The binder covers a patch of its target, a DUF7673 domain-containing protein from Pseudomonadota, where loops rich in acidic and aromatic residues meet helices near the end of the chain. The binder is a 90-residue minibinder that lays two helices against this surface. Every structure here is computed, and every statement about binding is inferred from those models, never measured.

Target sequence: MQMTPRQSAAYRYLLNHALVHLTDTARAAGAILLNSYNDELPNTEFKIGRFRHFDSINRANVLTYLDWLGSAPGLYPPSSDMDKLKRAWMERGWF

Starting binder: SNFEGMSPEEKKEKLKKLKKQLEFEKWMLEVHKKAREKKEAKLAELEPGNPENAEEREYLQGDIDNINEQIEGTKEYIAMLKEQIKELKQ

Predicted complex (target, then binder):
């Protein structure tokens, strides 16, 4: 199941936000992406209450991304993007 | 070759970064292997051919297949890092 243009834009926004920023919101976006890629990756648990702390743009993009993720079994974000995000988390000491 | 033209200081810094990345990738490989073990154990608890288990078994198998891809990609990257470290030391 491929992403719609809206879903792709939401994914790219979250990924870029997670790669570029060191804020709690950017870390939360990164955790959502990494956990959806492999739910056994350490420190990637997303507490659902954290959702209240998103700004409206990140909140909408997360909902749009999750709609894609749950639309069929076996959907995962691209491994090349996740490798970049893993390396960013390594450099930040967030694993 | 890939590192031609680098100063001694640039080579030293690159080597330090490659070694740090290699240690991370080795650790991540073990994370992936443990994740696979956990998923395989859960799959083994679910009777094959039982319609009540079919969806959960499909989900678990998809996770295992994805983790296998992650393991293979990590092994390839480790091999590449080892070759780059060897080349940089020449």
């Amino acid at each position: 199941m491929q992403m719609t243009p809206r879903q792709s834009a939401a994914y790219r926004y979250l990924l870029n936000h997670a790669l570029v920023h060191l804020t709690d919101t950017a870390r939360a976006a990164g955790a959502i992406l990494l956990n959806s890629y492999n739910d056994e990756l350490p420190n990637t648990e997303f507490k659902i209450g954290r959702f209240r702390h998103f700004d409206s743009i990140n909140r909408a993009n997360v909902l749009t991304y999750l709609d894609w993720l749950g639309s069929a079994p076996g959907l995962y974000p691209p491994s090349s993007d996740m490798d970049k995000l893993k390396r960013a988390w390594m450099e930040r000491g967030w694993f | 070759s890939n590192f031609e033209g680098m100063s001694p200081e640039e080579k030293k810094e690159k080597l330090k970064k490659l070694k740090k990345q290699l240690e991370f990738e080795k650790w991540m490989l073990e994370v992936h292997k443990k994740a696979r073990e956990k998923k395989e154990a859960k799959l083994a608890e679910l009777e094959p051919g039982n319609p009540e288990n079919a969806e959960e078994r499909e989900y678990l198998q998809g996770d295992i297949d994805n983790i296998n891809e992650q393991i293979e990609g990590t092994k390839e990257y480790i091999a590449m890092l080892k070759e780059q470290i060897k080349e940089l030391k020449q």

Each step makes changes to the binder that has scored best so far, the incumbent. Changes are carried forward only if the variant beats it.

Is the F24E+Q70S variant predicted to lose affinity for the target? No, it gains affinity and becomes the incumbent. On helix 1, F24 lay against target K86, M90 and F95, while E24 keeps only M90. On helix 2, Q70 hydrogen-bonded to target N38 and the backbone of Y37; the shorter S70 bonds only to Y37. Binder M28 gains target M90, and binder H32 loses its bond to target N38. Smaller side chains may let the helices settle, but neither change can be credited separately.

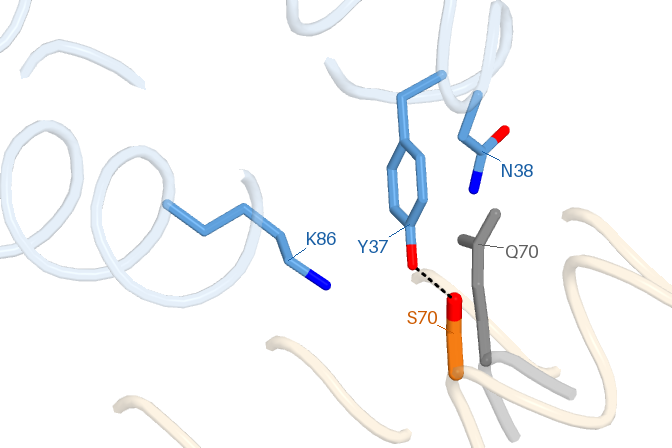
Q70S beside target Y37, N38 and K86, with the old side chain gray, the new one orange and target residues blue. Throughout, dashed lines are the polar contacts of just the one model drawn; a bond that most other predictions lack is treated as absent in the text.

What's the predicted binding verdict on N66H+E69D? Unfavorable: much weaker binding. On helix 2, H66 preserves the asparagine's hydrogen bond to the target's Y37 backbone, while D69 gives up a faint touch on target S79. Binder H32 regains target N38, but binder G62 loses its backbone bond to target Y76. The bulkier histidine may nudge the helix away.

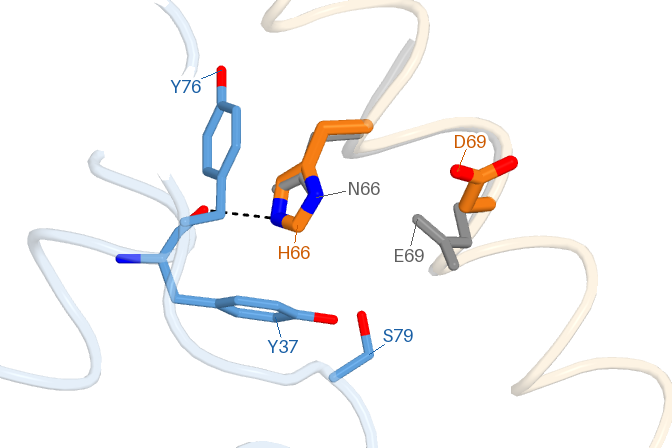
N66H and E69D with target Y37, Y76 and S79.

In the computational model, does S1M+G62F tighten or loosen the complex? It tightens it, and both changes are kept. Residue 1 has no lasting target contact in either form. On helix 2, F62 retains the glycine's backbone bond to target Y76 and adds a ring that rests on P73, G74 and Y76. Covering this loop is the likely source of the gain.

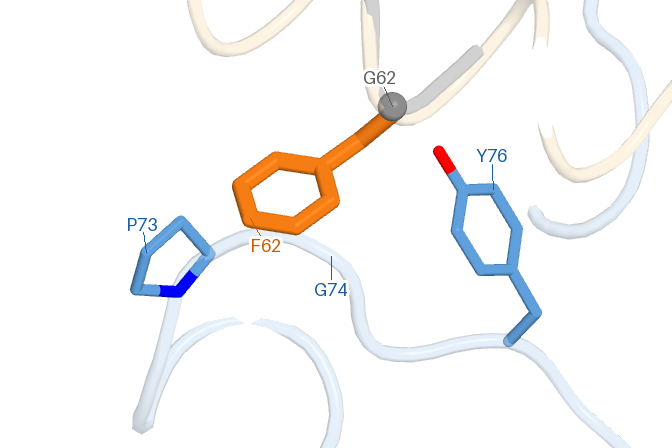
G62F with target P73, G74 and Y76.

True or false: with N66L+I67S, the binder is predicted to bind less well than the incumbent. True, far less well, and the model cannot place it reliably. Leucine lacks the amide with which N66 bonds to the target's Y37 backbone, and serine removes the nonpolar bulk of I67 near target N38. Either could be responsible.

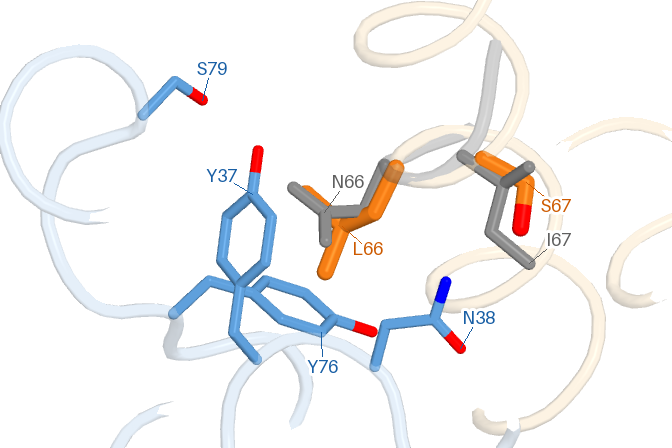
N66L and I67S, overlaid on the earlier design's pose, with target Y37, N38, Y76 and S79.

Does E23K+A54E cost the binder any predicted affinity? No, affinity is about the same, and the incumbent stays. Neither position, one on each helix, holds a contact with the target before or after, which probably explains why new charges are tolerated.

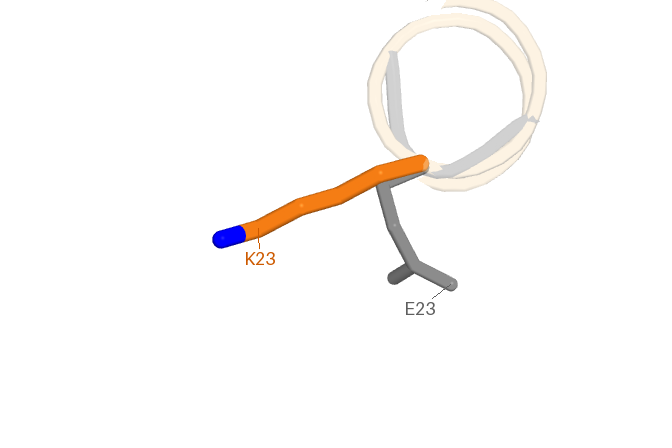
E23K, with no target residue near enough to draw.

What's the model's binding verdict on H32D? Favorable: stronger predicted binding, making this the incumbent. On helix 1, the histidine's hydrogen bond to target K86 becomes a salt bridge from aspartate. Binder S70 also switches its hydrogen bond from target Y37 to K86. Pairing this lysine with an opposite charge plausibly anchors both helices.

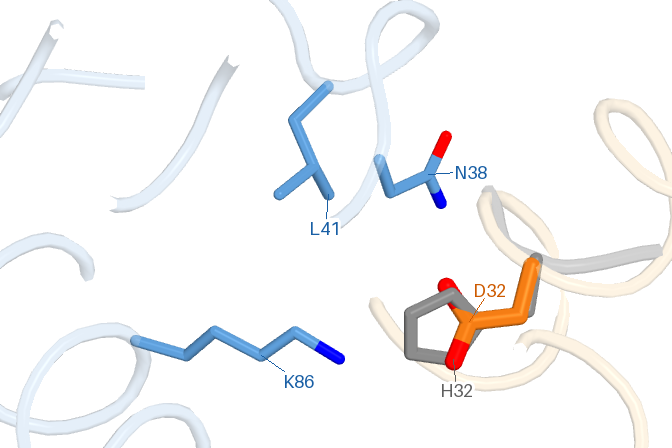
H32D with target N38, L41 and K86.

Does K38N tighten or loosen the modelled complex? Neither; it is essentially unchanged. The binder's lysine on helix 1 formed a salt bridge with target E40. Asparagine still lies against E40 and hydrogen-bonds to it, apparently an adequate substitute.

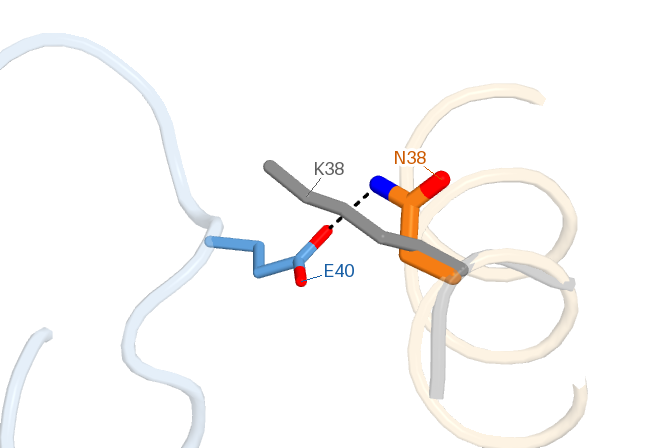
The binder's K38N with target E40.

True or false: Y77D lowers predicted binding relative to the incumbent. True, it binds less well. The tyrosine on helix 2 rested against target R87. Aspartate loses that contact and sits near target D83, where like charges probably repel. The salt bridge from binder D32 to target K86 also disappears.

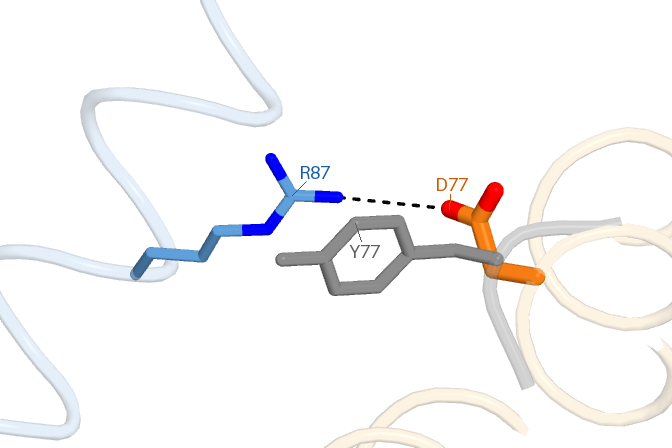
Y77D with target R87.

Is the E24M+M28W variant expected to lose affinity? Yes, a great deal. M24 still touches target M90, and W28 meets the same target residues as the methionine: L41, K86, M90 and F95. Yet binder D32 and S70 lose target K86, and binder Y77 loses R87. The large indole may wedge the surfaces apart, though it is not tested alone.

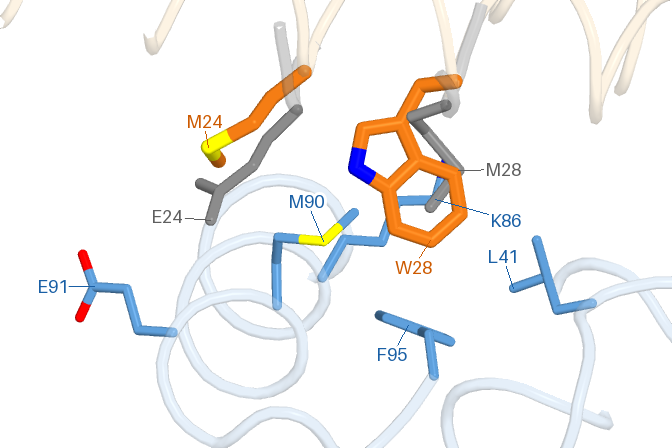
M28W and E24M with target L41, K86, M90, E91 and F95.

What's the computed verdict on E25H+D63R? Unfavorable: binding is predicted to be much weaker. H25 lies against target R87 and M90 but forfeits the glutamate's salt bridge to R87. R63 removes a like-charge pairing with target D39, yet only leans on Y76, to which the aspartate hydrogen-bonded. Binder F62 loses Y76 too, and binder W27 loses M90. New links from binder K39 to target E40 and binder E69 to target S79 evidently do not compensate.

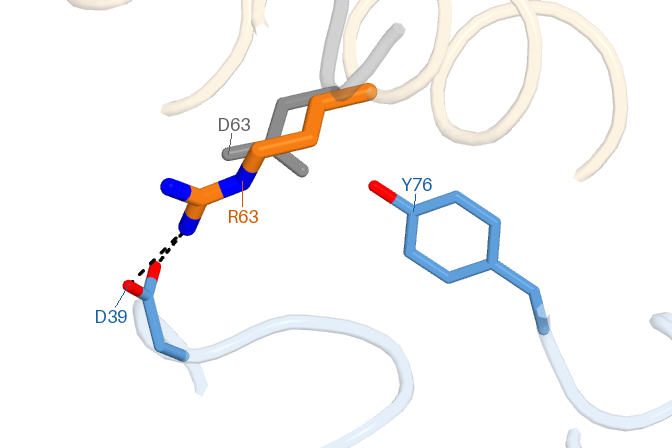
D63R with target D39 and Y76.

In the model, does M28A+I67L tighten or loosen the complex? It loosens it greatly, leaving no trustworthy binding position. Alanine is probably too short to fill the methionine's place among target L41, K86, M90 and F95. Leucine also reshapes the side chain that I67 presented to target N38, so the cause is ambiguous.

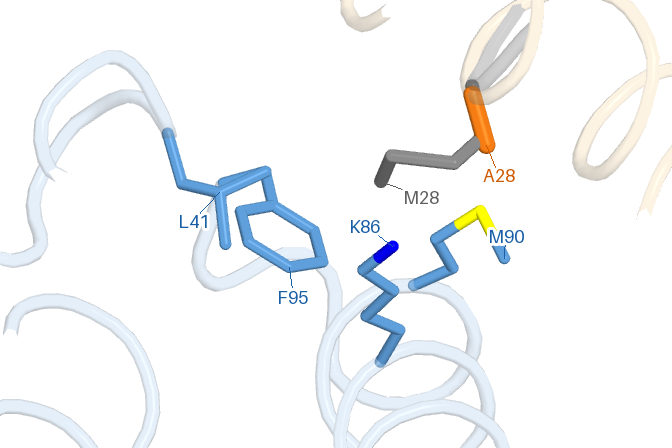
M28A, overlaid on the earlier design's pose, with target L41, K86, M90 and F95.

True or false: with M28L+S70V, the binder is expected to fall short of the incumbent. True, by a wide margin, and its placement becomes uncertain. Branched leucine may fit poorly where flexible methionine reached between target L41 and M90. Valine, meanwhile, has no hydroxyl to continue the bond from S70 to target K86.

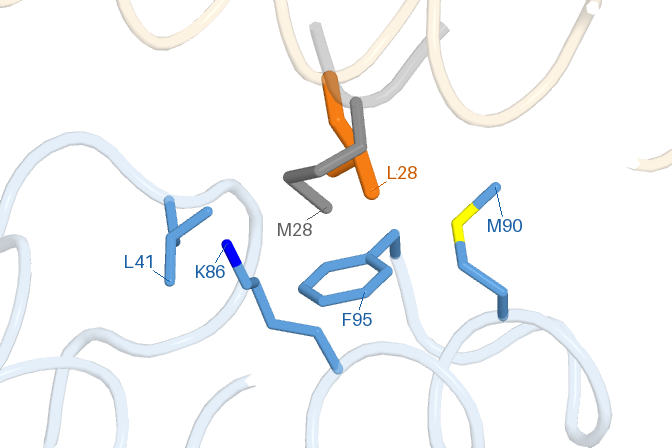
M28L with target L41, K86, M90 and F95.

Does the W27L+Y77D variant lose predicted affinity? Yes, heavily. The tryptophan on helix 1 spanned target P42, M90 and F95, whereas leucine reaches only M90, and binder M28 slips off target L41. D77 again trades target R87 for proximity to D83. The drop exceeds that of Y77D alone, suggesting that the broad tryptophan ring matters.

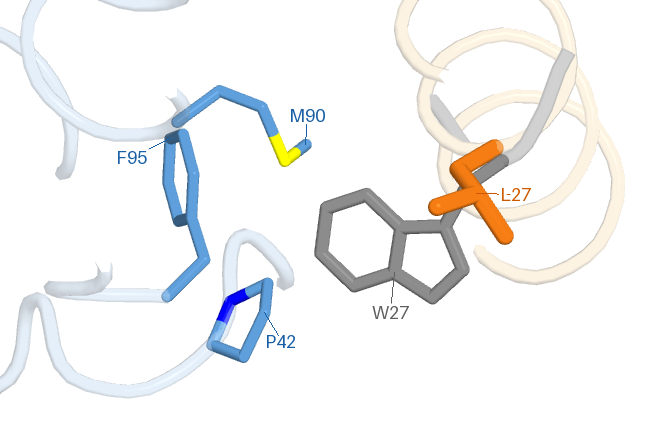
W27L with target P42, M90 and F95.

What's the predicted binding verdict on F62L? Indifferent: no real change. Leucine stops packing against target Y76 but keeps the backbone bond to it and still covers P73 and G74. An aromatic ring seems unnecessary here.

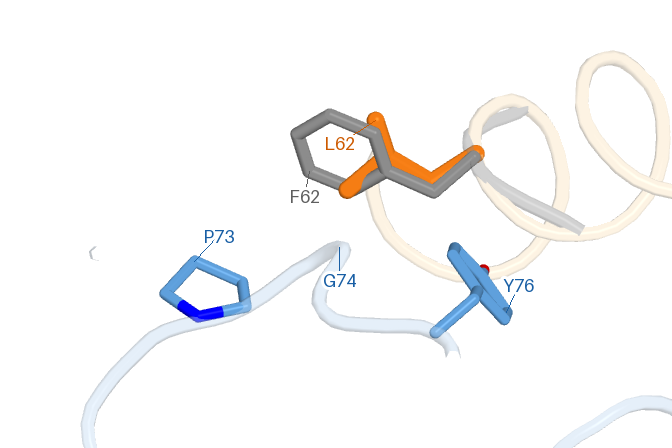
F62L with target P73, G74 and Y76.

Does E24R+F62M tighten or loosen the computed complex? Neither, to any real degree. M62 behaves like the leucine, covering target P73 and G74 and keeping the backbone bond to Y76. R24 stays on target M90 and reaches E91, so position 24 appears to accept either charge.

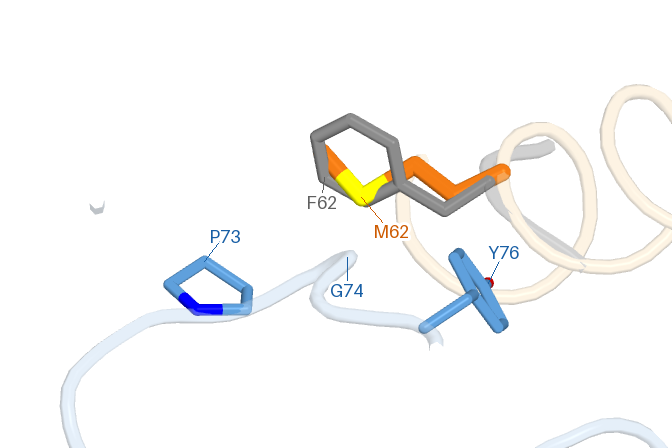
F62M with target P73, G74 and Y76.

True or false: with E69D, the binder no longer matches the incumbent in predicted binding. False; it binds about as well. Shortening the side chain loses only a glancing contact with target S79. This points to N66H as the costly half of the earlier pair, although the incumbent has changed since then.

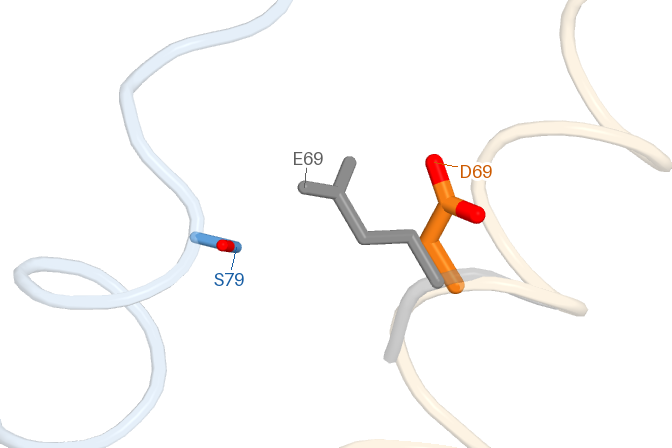
E69D with target S79.

Is affinity predicted to fall with I67S+E69L? Yes, steeply, and the model finds no dependable arrangement for the complex. Serine removes the bulk that I67 sets against target N38, while leucine puts a nonpolar group near target S79. Since E69 makes so little contact, the loss of isoleucine is the likelier cause.

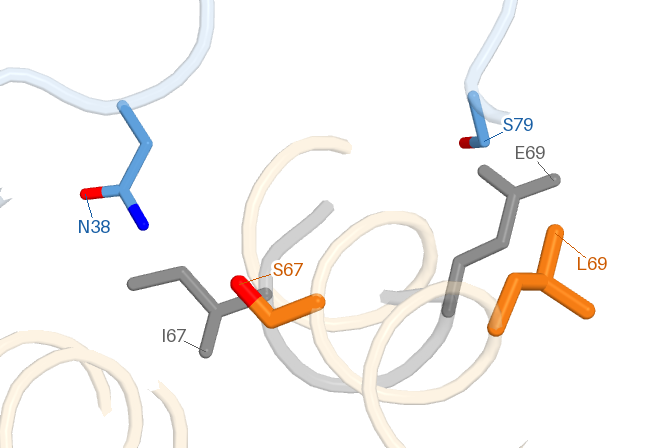
E69L and I67S with target N38 and S79.

What's the modelled verdict on I67Y+E69S? Unfavorable: far weaker predicted binding. Y67 still meets target N38, and S69 has no persistent contact. Binder W27 loses target M90, and binder D63 is no longer close to target D39. Tyrosine may be too large, but the contacts do not clearly explain so great a drop.

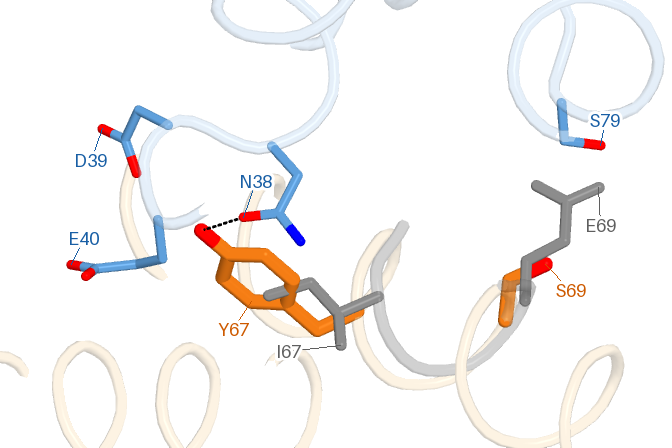
I67Y and E69S with target N38, D39, E40 and S79.

The best design carries S1M+F24E+H32D+G62F+Q70S. It is predicted to bind far better than the starting binder, with a confidently modelled interface.

Final binder: MNFEGMSPEEKKEKLKKLKKQLEEEKWMLEVDKKAREKKEAKLAELEPGNPENAEEREYLQFDIDNINESIEGTKEYIAMLKEQIKELKQ

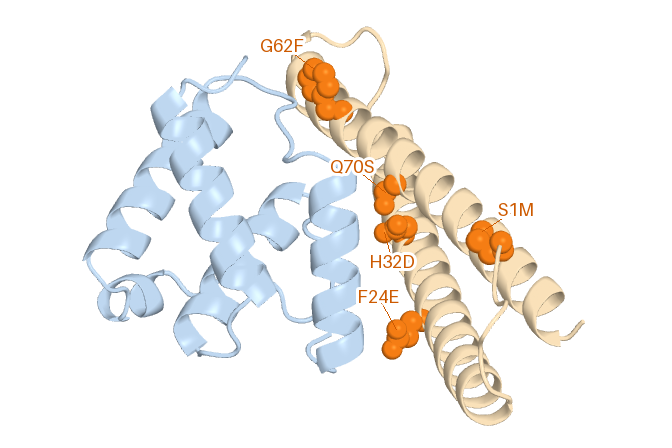
The final complex, with the target pale blue, the binder pale orange and side chains that differ from the start as orange spheres.

On helix 1, the predictions favor tryptophan at 27 and methionine at 28 against the target's nonpolar L41, P42, M90 and F95. They favor aspartate at 32 facing target K86, and keeping glutamate at 25 opposite target R87. On helix 2, they favor a sizeable nonpolar side chain at 62 over target P73 and G74, with phenylalanine, leucine and methionine performing similarly. They also favor keeping D63 bonded to target Y76, N66 to the target's Y37 backbone, I67 against target N38, S70 bonded to target K86, and Y77 against target R87.

The models tolerate the charge changes tried at binder positions 23, 24 and 54, asparagine at 38 and aspartate at 69. They disfavor aspartate at 77, near target D83. Every variant that replaces binder W27, M28, D63, N66 or I67 is predicted to bind far worse, so these are best left alone, although each was changed only alongside another residue.